# Designing a minibinder for the copper chaperone CopZ

The target is CopZ from Maribacter, possibly just one domain of it: MKIKALTLLLFIAFISCNSSKKSISSSDKTIVATTNNTAIILIEGMACQEGCANKIQTNLLQIDGIEEATISYEKAKGEVVFNPNKVSSETILKTITNTKVKDYVYTIKNVEIKK

The starting binder is a helical design of 66 residues: SPENEVIIVTTIITIITKIIKKNGIKSSEGINILQKIVKIIRKKVSSERAREALTKERRRAIKIIN

The target's site spans helical residues Q49, E50, N54, Q57, T58, L61 and Q62, loop residues D64 and I66, and a strand from E67 to T70. Every structure and binding effect discussed here is a computed prediction, not a measurement.

Each candidate is made from the incumbent, the best design so far, and compared with it. Residues belong to the binder unless assigned to the target.

## 1. Position 42

Problem: State whether R42S is favourable or unfavourable for binding.

Solution: Unfavourable, by prediction. R42, in helix 2, lies against target E67 and forms a salt bridge with it. Serine has neither the reach nor the charge, which probably explains why the candidate cannot be placed reliably. The starting design stays.

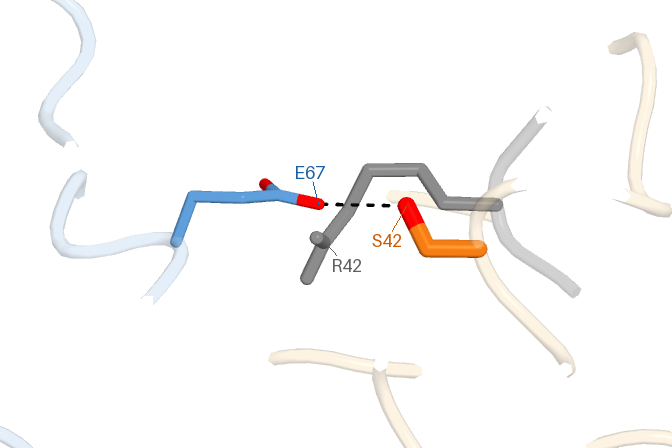
R42S beside target E67, with the old side chain gray, the new one orange and target residues blue. Here and below, any dashes link polar atoms that lie close in one sampled model; a bond that most other predictions lack is treated as absent in the text.

## 2. Positions 12 and 59

Problem: Does I12V with R59Y make a better binder than the incumbent?

Solution: No, a poorer one is predicted. I12, in helix 1, has no lasting target contact, while R59, in helix 3, rests on target Q62. Losing that flexible, positive side chain may matter, but the binding geometry is uncertain and either substitution could be responsible.

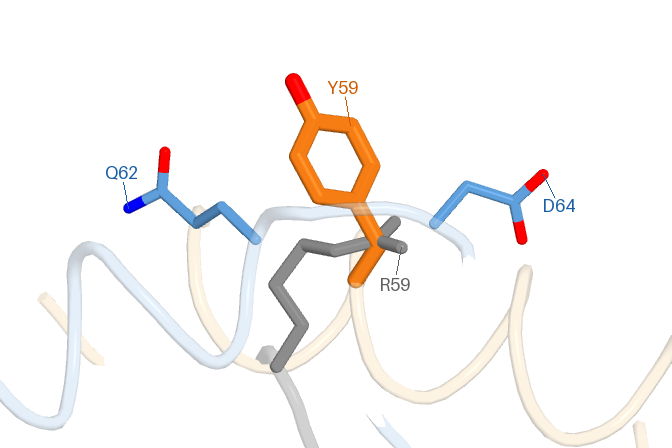
R59Y with target Q62 and D64.

## 3. Positions 8 and 35

Problem: Is I8W with Q35M bad news for binding?

Solution: Yes, predicted binding suffers. I8, in helix 1, touches target F14. Q35, in helix 2, leans on target L61 and hydrogen-bonds to the target's A69 backbone. Methionine cannot replace that amide, and tryptophan adds bulk; either might explain why no dependable complex emerges.

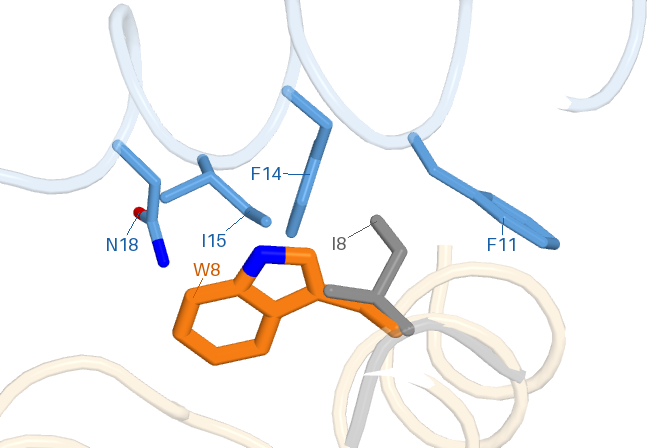
I8W, overlaid on the earlier pose, with target F11, F14, I15 and N18.

## 4. Positions 11 and 58

Problem: True or false: T11V with R58H strengthens binding.

Solution: False; computed binding gets weaker, and the docking is unclear. T11, in helix 1, has no steady partner. R58, in helix 3, hydrogen-bonds to the target backbone at L61, I66 and E67, and lies against target L61. Histidine probably cannot span those groups, though its effect is not isolated.

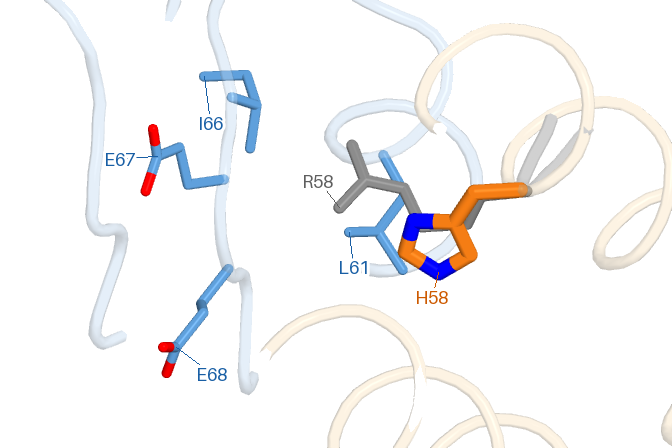
R58H, overlaid on the earlier pose, with target L61, I66, E67 and E68.

## 5. Positions 42 and 58

Problem: Does R42D with R58Q improve or worsen binding?

Solution: It worsens predicted binding greatly, leaving no trustworthy pose. Aspartate would bring negative charge toward target E67, and glutamine offers the target backbone fewer hydrogen-bond donors than arginine. Both plausibly contribute.

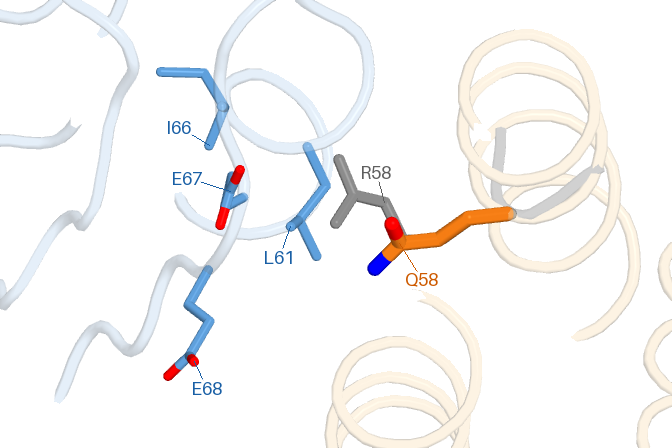
R58Q, overlaid on the earlier pose, with target L61, I66, E67 and E68.

## 6. Positions 12 and 31

Problem: Is I12Q with I31N favourable or unfavourable?

Solution: Unfavourable for modelled binding, with the placement unresolved. I12 has no regular target contact, and I31, in helix 2, only grazes target T58 and L61. Those contacts explain little; replacing two hydrophobic residues with polar ones may disturb the binder's own packing.

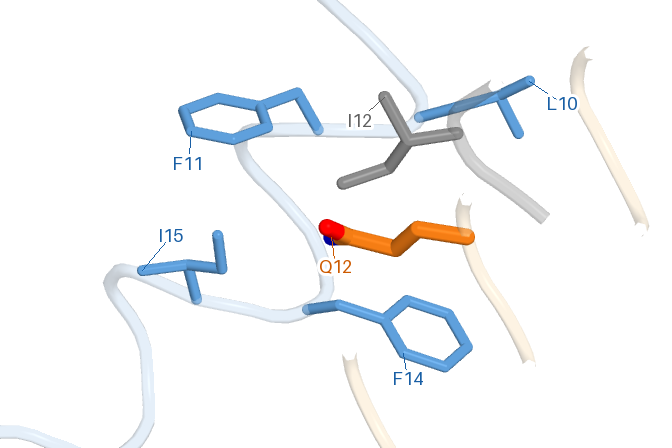
I12Q with target L10, F11, F14 and I15.

## 7. Positions 48 and 58

Problem: Would E48Q with R58V outperform the incumbent?

Solution: No, it is expected to bind less well, and its position is uncertain. E48, in helix 3, forms a salt bridge with target K86 that neutral glutamine cannot keep. Valine's side chain cannot make R58's hydrogen bonds. Every replacement of R58 so far fares worse, though always alongside another substitution.

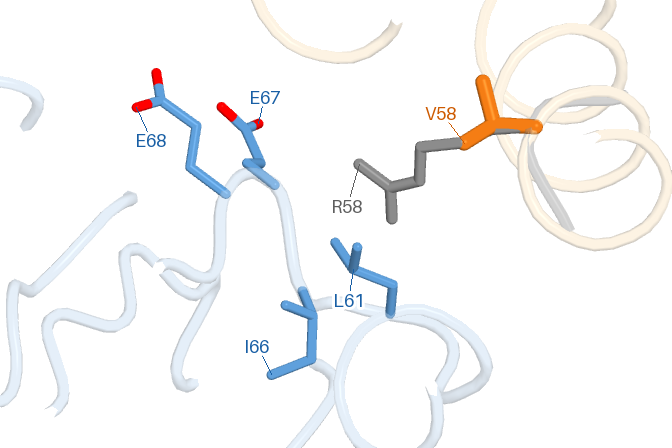
R58V, overlaid on the earlier pose, with target L61, I66, E67 and E68.

## 8. Position 35

Problem: Does Q35W spell trouble for binding?

Solution: Yes, predicted binding suffers badly, and no convincing complex forms. Q35 fits against target L61 while bonding to the target's A69 backbone. Tryptophan, like methionine earlier, lacks the amide, and its rigid rings may also crowd the space.

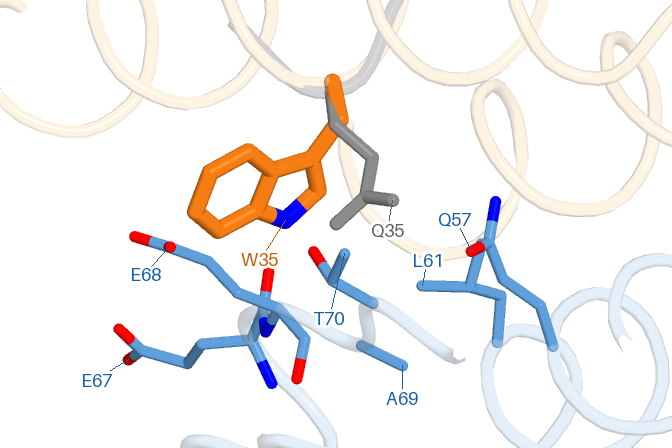
Q35W, overlaid on the earlier pose, with target Q57, L61 and E67 to T70.

## 9. Positions 5 and 32

Problem: True or false: E5W with N32Y strengthens binding.

Solution: False; modelled binding weakens. E5, in helix 1, holds no steady contact, and N32, in helix 2, just brushes target Q57. The added aromatic bulk yields no reliable pose, and these sparse contacts do not reveal why. The starting design remains the incumbent.

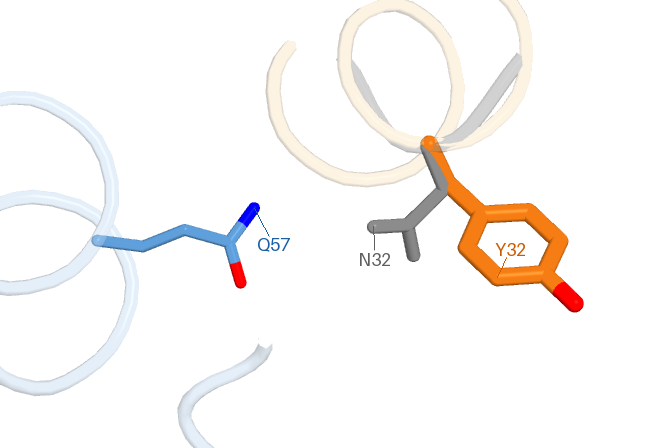
N32Y, overlaid on the earlier pose, with target Q57.

## 10. Positions 8 and 28

Problem: Can you tell whether I8M with S28T improves or worsens binding?

Solution: It improves predicted binding. The pose shifts, and position 28, in helix 2, moves its hydroxyl's hydrogen bond from target E50 to target N54. M8 lacks I8's contact with target F14, and R58 stops resting on target L61. These changes do not explain the gain, and neither substitution can claim it. Both enter the new incumbent.

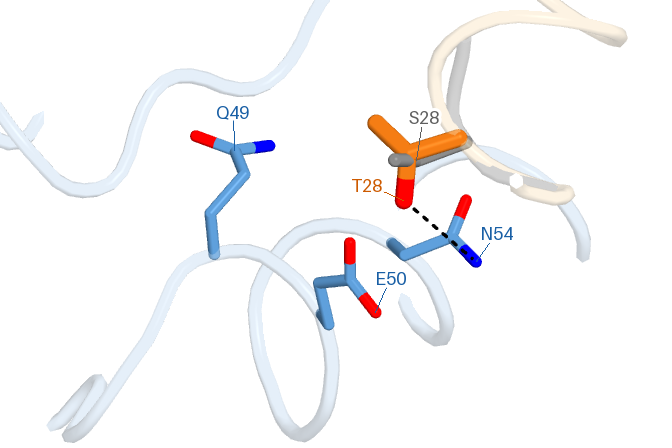
S28T with target Q49, E50 and N54, the old binder overlaid on the new pose.

## 11. Positions 44 and 59

Problem: State whether K44L with R59K is favourable or unfavourable.

Solution: Favourable, as computed. K44, in helix 2, touches target I15, whereas L44 has no stable partner. K59 gives up R59's hydrogen bond to the target's Q62 backbone, still rests on that residue, and gains a salt bridge with target D64. The pose moves, and T28 loses its bond to target N54. The new charge pair is a plausible cause, though not isolated. Both substitutions carry forward.

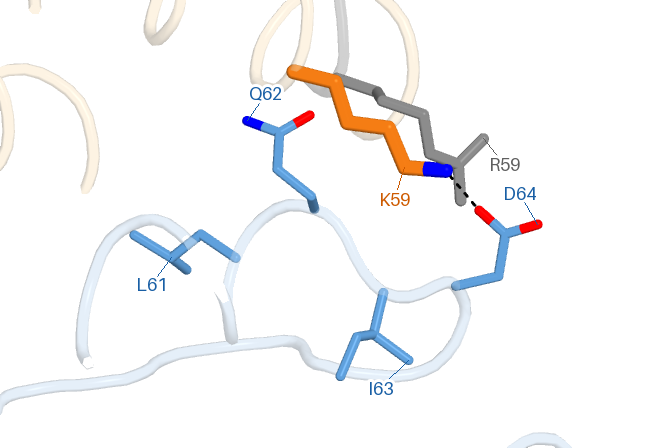
R59K with target L61, Q62, I63 and D64.

## 12. Positions 8 and 44

Problem: Is the M8I and L44S version a better binder than the incumbent?

Solution: No, it is predicted to be much poorer. In the incumbent M8 now rests on target F14; the restored isoleucine does not, and the pose shifts. S44 merely skims target S16. Lost hydrophobic packing, on the target or within the binder, may be responsible. The incumbent stays.

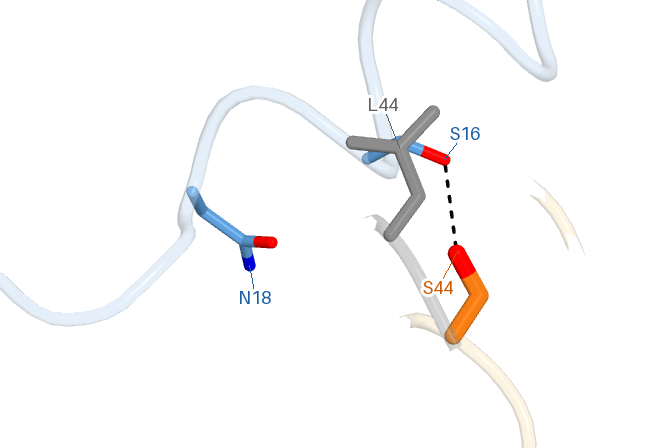
L44S with target S16 and N18.

## 13. Position 18

Problem: Is K18I bad news for binding?

Solution: Yes, computed binding falls sharply. Neither residue at this helix 1 position holds a target contact, so the effect appears indirect. The pose changes, and T28 trades its current hydrogen bond to target E50 for bonding and packing with target N54. Whether that causes the loss is unclear. K18 stays.

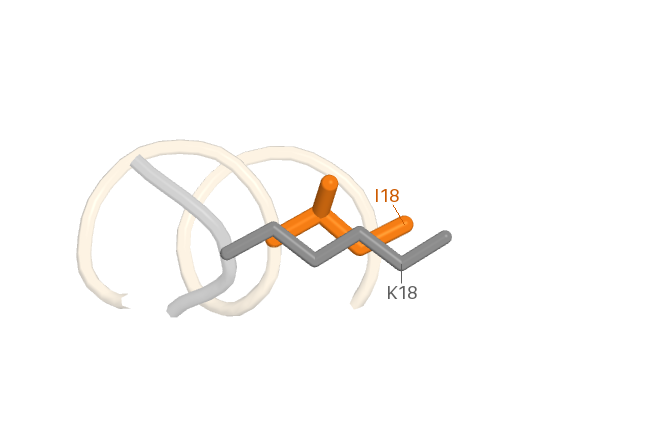
K18I, with no target residue near enough to draw.

## 14. Position 28

Problem: True or false: T28S strengthens binding.

Solution: True, predicted binding improves greatly. T28 hydrogen-bonds to target E50. Serine keeps that bond, adds one through its own backbone, and nestles against target N54. As the pose adjusts, N66 gains a hydrogen bond to target T58. Removing threonine's methyl probably allows a closer fit in this background. The candidate, with its original serine restored, becomes the incumbent.

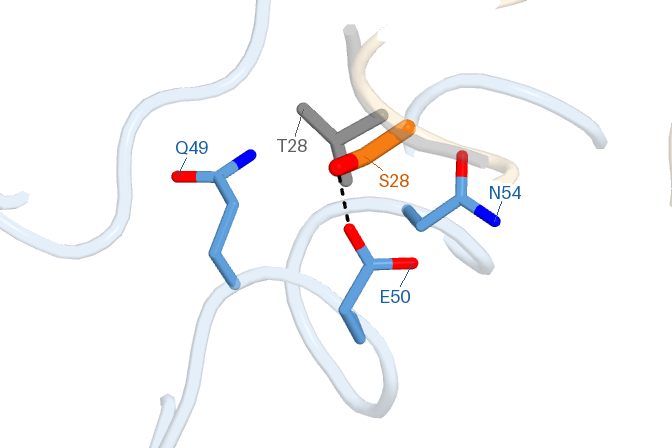
T28S with target Q49, E50 and N54.

## 15. Positions 12 and 27

Problem: Does I12N with S27E improve or worsen binding?

Solution: It worsens modelled binding considerably. S27, in helix 2, lightly touches target E50 and N54; E27 does not, perhaps repelled by the target's glutamate. The binder shifts: previously unengaged position 12 meets the target's own I12, I19 meets target L8, and I37 and I40 meet target L9. Meanwhile K26 leaves target E50, S28 loses its backbone bond there, and N66 loses its bond to target N54. The new hydrophobic contacts apparently fail to compensate. Neither substitution is kept.

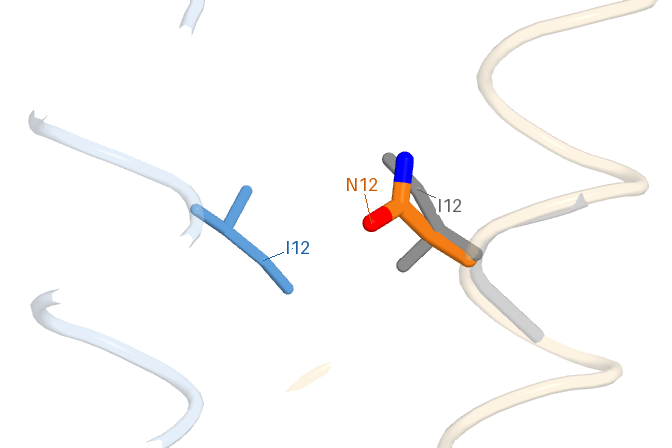
Binder substitution I12N with target I12, the old binder overlaid on the new pose.

## 16. Positions 8 and 59

Problem: Is M8Q with K59Y favourable or unfavourable?

Solution: Strongly unfavourable, by prediction. M8 has no steady contact in this incumbent, and Q8 only grazes target F14 and C17. Y59 lies against target T58 and Q62 but lacks lysine's salt bridge with target D64 and its current hydrogen bond to the target's Q62 backbone. K26 packing and the S28 backbone bond at target E50 also disappear, as does K39 packing on target E68. Both candidates with Y59 fare worse, suggesting that charge matters here, although neither isolates it.

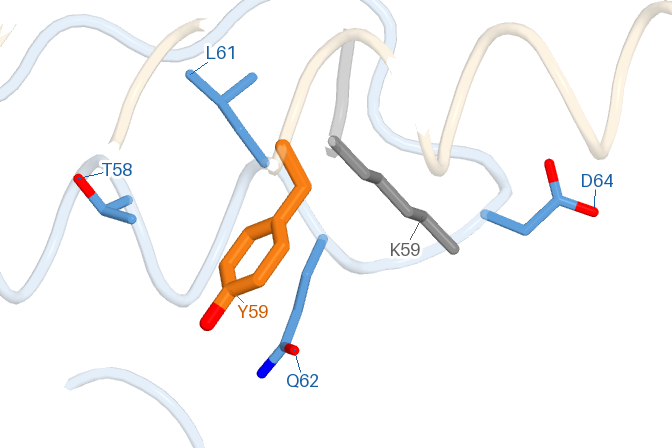
K59Y with target T58, L61, Q62 and D64.

## What this target wants

The best design is candidate 14: SPENEVIMVTTIITIITKIIKKNGIKSSEGINILQKIVKIIRKLVSSERAREALTKERKRAIKIIN

It differs from the start by I8M, K44L and R59K, and is predicted to bind far better, with a confidently modelled interface.

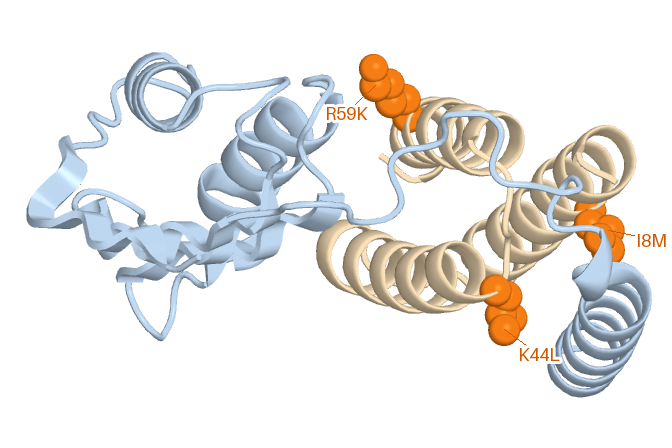
The final complex, target pale blue and binder pale orange, with side chains that differ from the start as orange spheres.

The predictions favor long, positive side chains facing the target's acidic loop and strand: K39 with target E68, R42 with target E67, and K59 with target D64. R58 supplies hydrogen bonds to the target backbone at L61, I66 and E67, while Q35's amide reaches the target's A69 backbone.

Along the target's helix, they favor serine over threonine at 28, beside target E50 and N54. K26 rests on target E50, the small amides N32 and N66 bond to target Q57 and to target N54 and T58 respectively, and hydrophobic I62 covers target T58 and L61. K26, K39, I62 and N66 are never substituted, so their case rests on contacts alone.

The predictions argue against serine at 42, tryptophan at 35 and isoleucine at 18. Paired substitutions also caution against replacing R58, putting tyrosine at 59, or placing acidic residues opposite the target's glutamates. M8 and L44 are worth keeping, though the final contacts do not explain their role.